Mutating an antibody Fv against a peptidase M15C domain-containing protein

The target, a peptidase M15C domain-containing protein or one domain of it: MTETLGQKQRRFTRMIGLLIEYAYQNGYELTFGDAYRDPRVHGQVGEKKSYSSAGSLHKQRLAVDFNLFRDGRYLTQTEDHRLLGEYWESLGGAWGGRFNDGNHYSLEHDGRR

The starting antibody Fv: VH: QVQLQQSGPRLVRPSQTLSLTCAISGDSVKNSLLPWSWIRQSPSRGLEWLGRTIIRSGELNDYAVSVKSRITVNPDTSRNQFTLQLNSVTPEDTALYYCARIEISRSDGVSMTFAYWGQGTLVTVSS VL: QSALTQPASVSGSPGQSITISCTGTSSDVGRLRYLNWYQQHPDKAPKVLLYEVSKRASGVSSRFSGSKSGNTASLTISGLQAEDQADYHCSSFTSSSPFVFGGGTKLTVL

Predicted structure:
Amino acid sequence: MTETLGQKQRRFTRMIGLLIEYAYQNGYELTFGDAYRDPRVHGQVGEKKSYSSAGSLHKQRLAVDFNLFRDGRYLTQTEDHRLLGEYWESLGGAWGGRFNDGNHYSLEHDGRR
Amino acid sequence: QVQLQQSGPRLVRPSQTLSLTCAISGDSVKNSLLPWSWIRQSPSRGLEWLGRTIIRSGELNDYAVSVKSRITVNPDTSRNQFTLQLNSVTPEDTALYYCARIEISRSDGVSMTFAYWGQGTLVTVSS
Amino acid sequence: QSALTQPASVSGSPGQSITISCTGTSSDVGRLRYLNWYQQHPDKAPKVLLYEVSKRASGVSSRFSGSKSGNTASLTISGLQAEDQADYHCSSFTSSSPFVFGGGTKLTVL
Repeated sequence: MTETLGQKQRRFTRMIGLLIEYAYQNGYELTFGDAYRDPRVHGQVGEKKSYSSAGSLHKQRLAVDFNLFRDGRYLTQTEDHRLLGEYWESLGGAWGGRFNDGNHYSLEHDGRR
Repeated sequence: QVQLQQSGPRLVRPSQTLSLTCAISGDSVKNSLLPWSWIRQSPSRGLEWLGRTIIRSGELNDYAVSVKSRITVNPDTSRNQFTLQLNSVTPEDTALYYCARIEISRSDGVSMTFAYWGQGTLVTVSS
Repeated sequence: QSALTQPASVSGSPGQSITISCTGTSSDVGRLRYLNWYQQHPDKAPKVLLYEVSKRASGVSSRFSGSKSGNTASLTISGLQAEDQADYHCSSFTSSSPFVFGGGTKLTVL
């Protein structure tokens, strides 16, 4: 039984809801960075027209960046995201801290993270 | 302290459904954001993760490919429990079954570990 | 078929050191940073022994140590004692698969 891209995108969004809730239960606050990266600006999947990589999952609504805060302080290090990153992985997600992009949360798709 | 207490039958006939229950104390099933898992153990296959539920969202359940067509993990929030159902069992499903939960730590980057286990239920599938 | 390969059995005499290996067979399970070790005595559930390759769980003796090289993680037990006789399991996870266990290793203390 194969999940369609649209089903995967909706599953991704439901997982984001859980991640946000987990963050706030653990004393963190978040703002969004990039979520969807429009191919009209960034190029289609496989094409590079901007700072976004050619294969970026942001272009397919399968990745999101979060800015992380605690006690009013902006946390900028990959290791600061580890608790949330590990939670995201426990749901079946791919956390960018494994490739030095600690604010990046995605679902692996076609071998891309 | 989180504790997991299992119950269920120890003998199941081939072609029937194996049903096990895991009762939880020290945590709330209704409010938990962490996945709850079933794992089984047999001499031929060792430890085998079967599946998990995120009780807040049943659509996010995930199951091992080997049992995916036959397994369901269901929450029972009113009793602070979750269950395993494995349909159409054969003698190959004879195993020691465990429920388990992951621990995730805020410090030192603890990798996801199964820190909490039920006591285990040996289920024999035979005529 | 397990994605993590362990020897089926290992034996040693009291006081010796022994090593149990756990070798990944794919790039995802070869992310040995998340490799955990569990100890399991007869009729008991597994208990976390080591996590993140080499970090000891609370109360675990310093006789237990972990390391990795390439796609192989190793659990070393020094000063072997009768109570170390147990089954030992490695485990890991990937972004595309929740959890995998090695086949398990039975340690016999002679």

The site was mostly helical. Target Leu18, Tyr22, Tyr87 and Leu91 formed a hydrophobic patch, flanked by charged residues including Arg14, Glu21, Arg82, Glu86, Glu89 and Arg98. Heavy-chain loops covered the patch, while light-chain loops met its polar edge.

Numbering is sequential along each chain, and residues without a heavy-chain or light-chain label belong to the target. All structures and mutation outcomes were computed, not measured.

Round 1 put arginine in place of heavy-chain Gly109 and methionine in place of light-chain Ser95. Benchmarked against the starting design, the variant ranked about equally for predicted binding. Neither new residue held a contact. Light-chain Ser95's hydrogen bond to Glu108 disappeared, perhaps offset by a new one from heavy-chain Ser111 to Glu86. The start remained the incumbent.

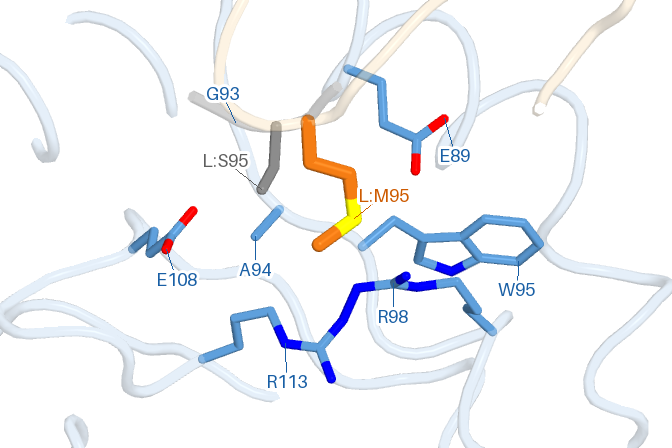
Methionine (orange) in place of light-chain Ser95 (gray), with target residues including Glu89, Arg98 and Glu108 (blue). The close-ups each come from a single predicted structure, whose polar contacts are dashed; the text goes by what most predictions agree on, which may be fewer bonds.

Round 2 put glutamine in place of both heavy-chain Met112 and light-chain Ser96. Together they were predicted to strongly disfavor binding, and no reliable pose emerged. The serine had only grazed Glu108, whereas the methionine had rested against Glu89 and Ser90, packing that a polar amide may not reproduce.

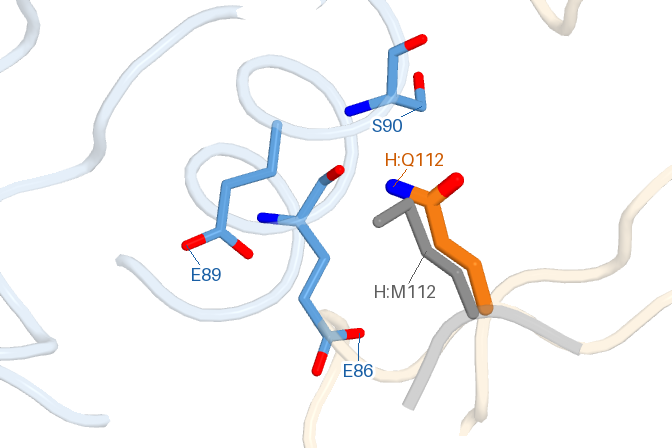
Glutamine in place of heavy-chain Met112, overlaid near target Glu86, Glu89 and Ser90.

Round 3 tried serine in place of heavy-chain Asn31, lysine in place of heavy-chain Leu33 and tyrosine in place of heavy-chain Ile104. Set against the incumbent, this was a far weaker predicted binder, with uncertain placement. Both the leucine and the isoleucine had touched Tyr87, so added charge or bulk may have disrupted the hydrophobic patch.

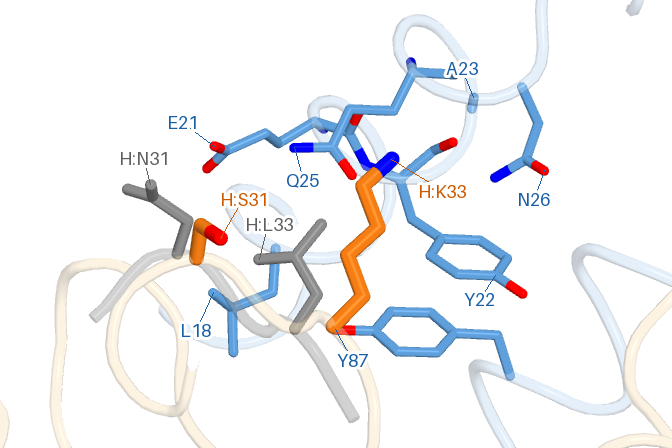
Heavy-chain Lys33 and Ser31, overlaid near target Glu21, Tyr22, Gln25 and Tyr87.

Round 4 put tyrosine in place of heavy-chain Lys30 and isoleucine in place of heavy-chain Val110. The variant ranked above the incumbent for predicted binding and replaced it. Neither new residue held a steady contact, suggesting an indirect effect. Heavy-chain Glu59 now met Arg14, heavy-chain Ser111 hydrogen-bonded to Glu86 and light-chain Tyr34 to Glu89, although the bond to Glu108 was lost.

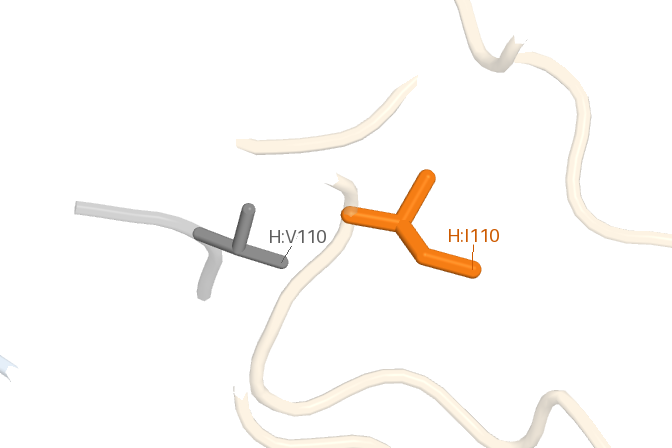
Isoleucine in place of heavy-chain Val110, with no target residue close enough to draw.

Round 5 tried tryptophan in place of heavy-chain Glu59, glycine in place of light-chain Arg31 and leucine in place of light-chain Phe93. These mutations heavily disfavored modelled binding and left the pose unresolved. The light-chain residues had made little or no contact, so losing the glutamate's salt bridge to Arg14 for a bulky ring was a plausible cause.

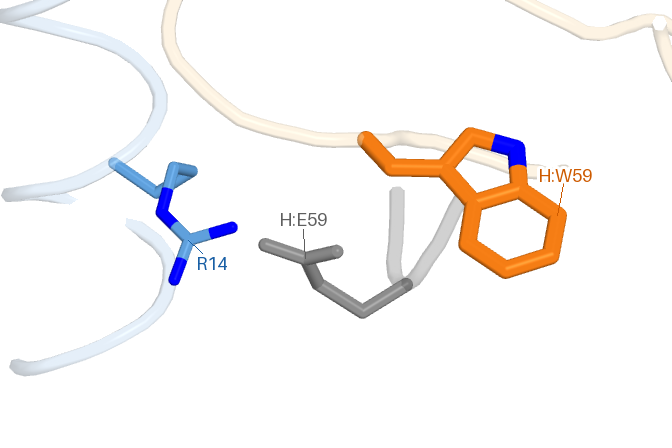
Tryptophan in place of heavy-chain Glu59, overlaid near target Arg14.

Round 6 put leucine in place of heavy-chain Pro35 and tyrosine in place of heavy-chain Ser111. The variant was predicted to be a much weaker binder than the incumbent and could not be placed reliably. The proline had sat against Ser90 and the serine had hydrogen-bonded to Glu86. Larger side chains may have crowded either spot.

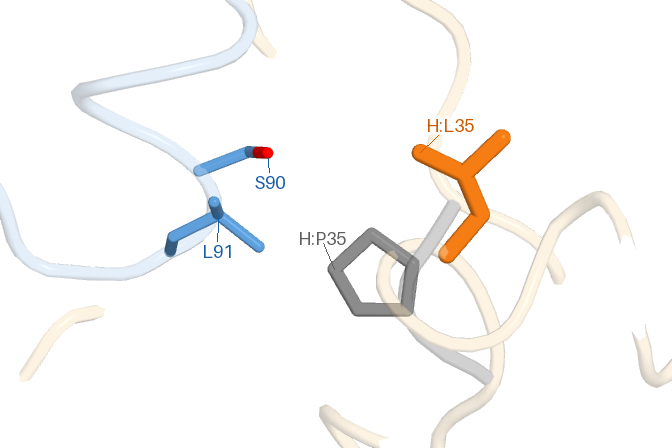
Leucine in place of heavy-chain Pro35, overlaid near target Ser90 and Leu91.

Round 7 combined arginine in place of heavy-chain Leu34, leucine in place of heavy-chain Ile54 and lysine in place of heavy-chain Ser105. It ranked far below the incumbent for predicted binding, without a dependable pose. The original leucine and isoleucine had covered Tyr87 and Leu91, a surface where burying positive charge would probably be costly.

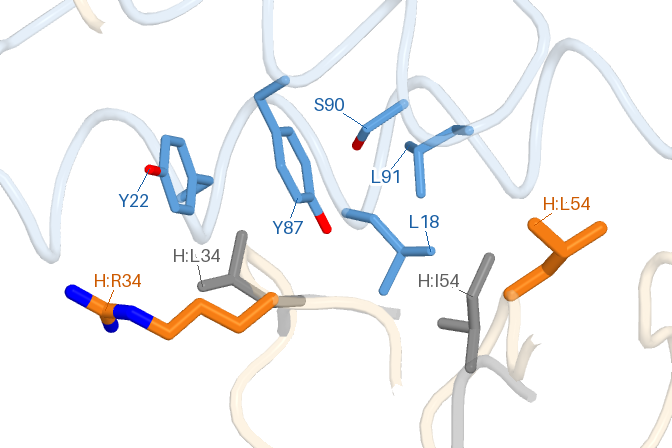
Heavy-chain Leu54 and Arg34, overlaid near target Leu18, Tyr87 and Leu91.

Round 8 again put leucine in place of heavy-chain Ile54, with lysine in place of heavy-chain Arg56 and proline in place of heavy-chain Arg106. The set was computed to disfavor binding sharply, and its pose was uncertain. Heavy-chain Arg56 had formed a salt bridge with Glu21, while heavy-chain Arg106 had touched Leu83 and bonded to Asn26's backbone. Lysine keeps the charge but changes its reach, and proline cannot donate a hydrogen bond.

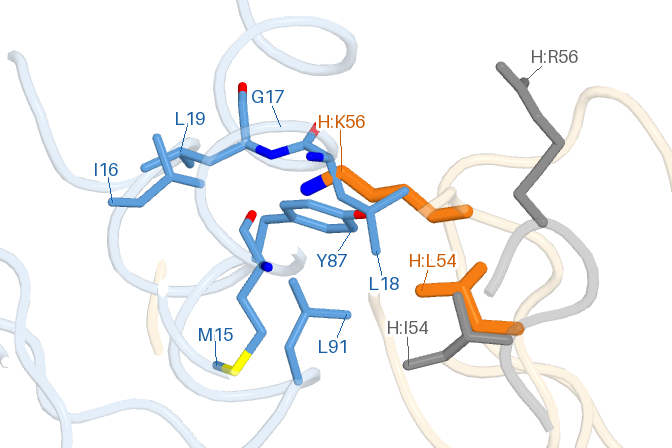
Heavy-chain Lys56 and Leu54, overlaid near target Met15, Leu18 and Leu91.

Round 9 put lysine in place of heavy-chain Val29 and glycine in place of light-chain Leu32. The variant was a stronger predicted binder and became the incumbent. Neither old residue had held a contact, nor did the glycine, but the lysine hydrogen-bonded to Gln25's backbone. Heavy-chain Tyr30 also engaged Tyr22 and Gln25. These gains apparently outweighed heavy-chain Leu33's lost packing with Gln25 and Tyr87.

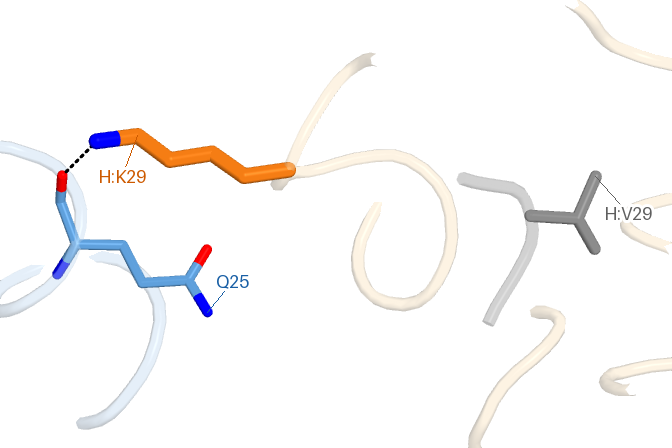
Lysine in place of heavy-chain Val29, beside target Gln25.

Round 10 put glycine in place of both heavy-chain Glu59 and heavy-chain Asp108, and asparagine in place of heavy-chain Ser107. The mutations favored predicted binding and were carried forward. Heavy-chain Gly59 traded the Arg14 salt bridge for a backbone hydrogen bond, and heavy-chain Ser57 added another. From previously unengaged positions, heavy-chain Gly108 bonded through its backbone to Tyr22 and the asparagine brushed Leu83. Heavy-chain Ile54 moved from Leu91 to Leu18, and heavy-chain Leu33 regained its packing with Tyr87. Glycine's small size and flexibility may have let the loops settle closer.

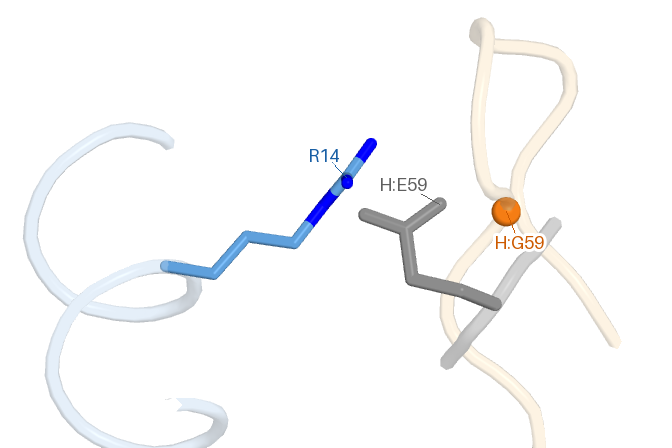
Glycine in place of heavy-chain Glu59, beside target Arg14.

Round 11 tried leucine in place of heavy-chain Lys29 and aspartate in place of heavy-chain Asn107. Benchmarked against the incumbent, it ranked far lower for predicted binding. Neither replacement engaged the target. The lysine's hold on Gln25 was gone, and heavy-chain Leu60 left Met15 and Leu91, suggesting a wider loosening.

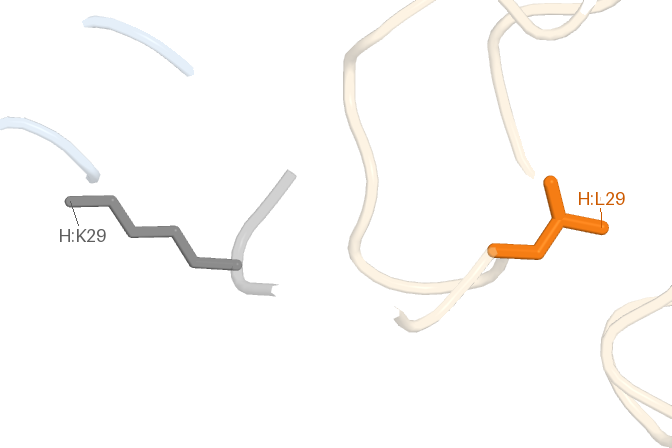
Leucine in place of heavy-chain Lys29, with no target residue near enough to show.

Round 12 put threonine in place of heavy-chain Ile110 and lysine in place of light-chain Arg33. The pair had a roughly neutral influence on predicted binding and was not kept. The isoleucine had by now settled against Glu86, Tyr87 and Ser90, and threonine lost those contacts. The lysine kept a positive charge near Arg98 and also approached Arg82. The contacts did not explain this tolerance.

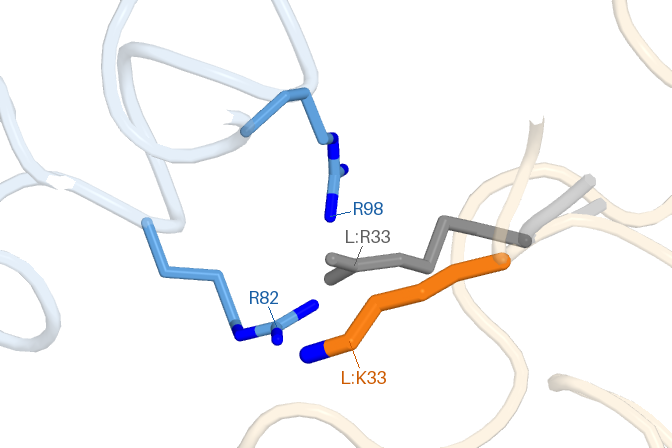
Lysine in place of light-chain Arg33, near target Arg82 and Arg98.

Round 13 put isoleucine in place of heavy-chain Lys29 and glutamate in place of heavy-chain Gly59. Set against the incumbent, the variant was a weaker predicted binder. The salt bridge to Arg14 returned, but the backbone bonds from heavy-chain positions 57 and 59 vanished, and the isoleucine missed Gln25. New backbone bonds from neighbouring residues apparently did not compensate.

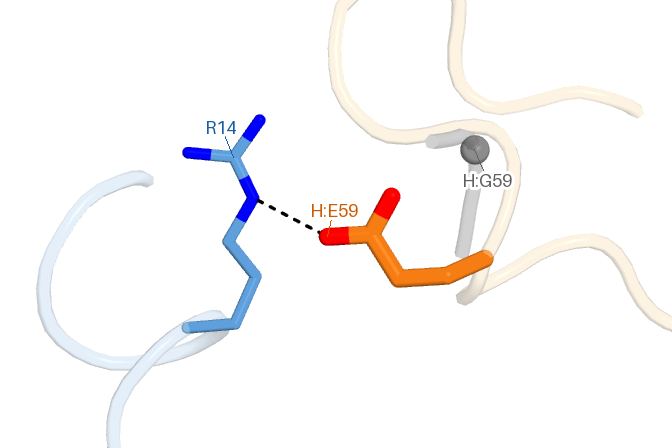
Glutamate in place of heavy-chain Gly59, beside target Arg14.

Round 14 combined leucine in place of heavy-chain Tyr30, aspartate in place of heavy-chain Arg56 and methionine in place of light-chain Arg33. These disfavored modelled binding. Leucine still touched Tyr22 but lacked the tyrosine's hydrogen bond to Asn26. Aspartate bonded through its backbone to Arg14, giving up the Glu21 salt bridge and Leu18 packing. Any relief from removing positive charge near Arg98 seemed insufficient.

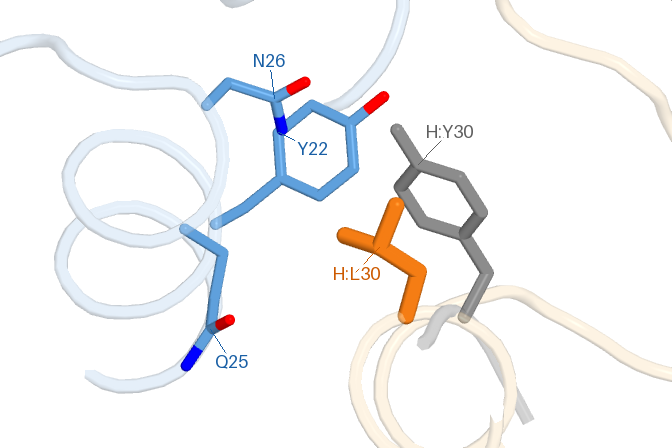
Leucine in place of heavy-chain Tyr30, with target Tyr22, Gln25 and Asn26.

Round 15 put glutamine in place of heavy-chain Lys29 and isoleucine in place of heavy-chain Leu60. The variant ranked below the incumbent for predicted binding. Glutamine only skimmed Gln25. The leucine had lain against Arg11, Met15 and Leu91, whereas isoleucine met Arg14 and Leu18, suggesting that branching mattered as well as hydrophobicity.

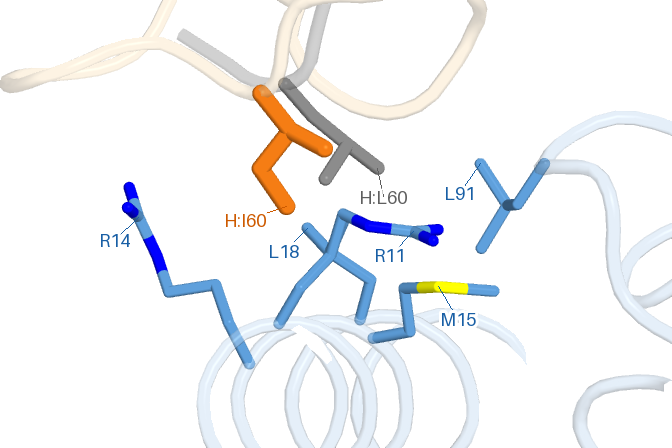
Isoleucine in place of heavy-chain Leu60, among target Arg11, Arg14, Met15, Leu18 and Leu91.

Round 16 tried leucine in place of heavy-chain Pro35 and valine in place of heavy-chain Leu60. The pair strongly disfavored predicted binding. The pose shifted, with the proline's packing against Leu91 giving way to a glancing contact with Tyr87. The valine reached only Arg14, perhaps being too short to span Met15 and Leu91.

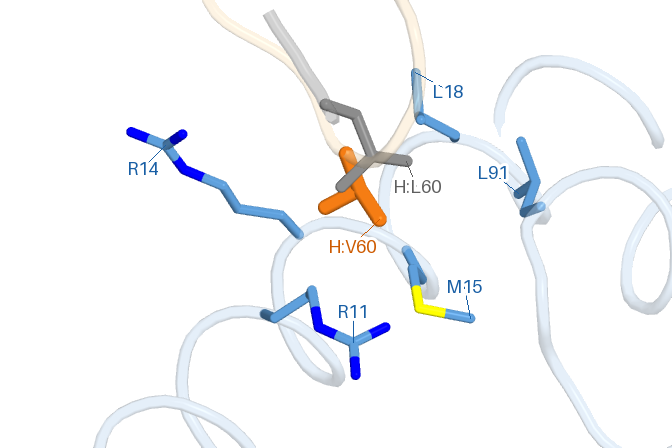
Valine in place of heavy-chain Leu60, with target Arg14, Met15 and Leu91.

Round 17 put methionine in place of heavy-chain Pro35 and lysine in place of heavy-chain Arg56. This was predicted to be a far weaker binder than the incumbent, with no trustworthy pose. Methionine lacks the rigid ring that had met Leu91, and lysine may not have matched arginine's fit against Leu18 and Glu21.

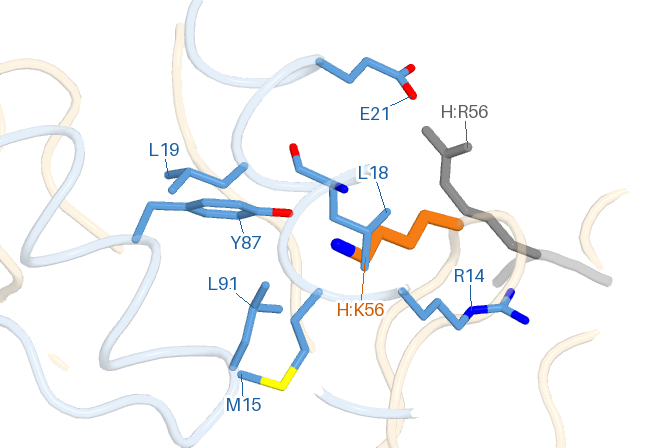
Lysine in place of heavy-chain Arg56, overlaid near target Leu18 and Glu21.

The best design came from round 10, with a confidently modelled interface and predicted binding far above the start. It carried heavy-chain Lys29, Tyr30, Gly59, Asn107, Gly108 and Ile110, plus light-chain Gly32.

Its sequence: VH: QVQLQQSGPRLVRPSQTLSLTCAISGDSKYNSLLPWSWIRQSPSRGLEWLGRTIIRSGGLNDYAVSVKSRITVNPDTSRNQFTLQLNSVTPEDTALYYCARIEISRNGGISMTFAYWGQGTLVTVSS VL: QSALTQPASVSGSPGQSITISCTGTSSDVGRGRYLNWYQQHPDKAPKVLLYEVSKRASGVSSRFSGSKSGNTASLTISGLQAEDQADYHCSSFTSSSPFVFGGGTKLTVL

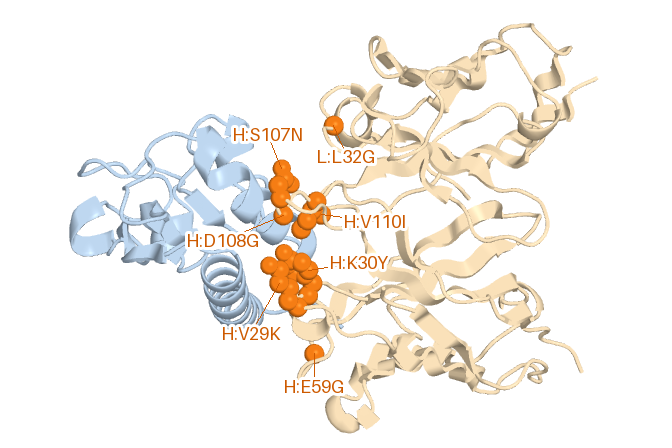
The final complex, with the target pale blue, the binder pale orange and the changed side chains as orange spheres.

Because mutations always came in groups, preferences at single positions remained inferences. At the centre, the predictions favored close-fitting hydrophobic side chains. Heavy-chain Leu33, Leu34, Pro35, Ile54, Leu60 and Ile104 covered target Met15, Leu18, Tyr22, Tyr87 and Leu91, with heavy-chain Met112 alongside on target Glu89 and Ser90.

Around that core, they favored heavy-chain lysine at 29 for Gln25, tyrosine at 30 for Tyr22 and Asn26, arginine at 56 for Glu21, and glycines at 59 and 108 for backbone bonds to Arg14 and Tyr22. Light-chain Tyr34 supplied hydrogen bonds to Glu89 and Arg98, and light-chain Glu52 a salt bridge to Arg82. The predictions weighed against combinations that put charge on the hydrophobic patch, enlarged heavy-chain Pro35 or replaced heavy-chain Lys29, and even against those with conservative swaps at heavy-chain Ile54, Arg56 or Leu60.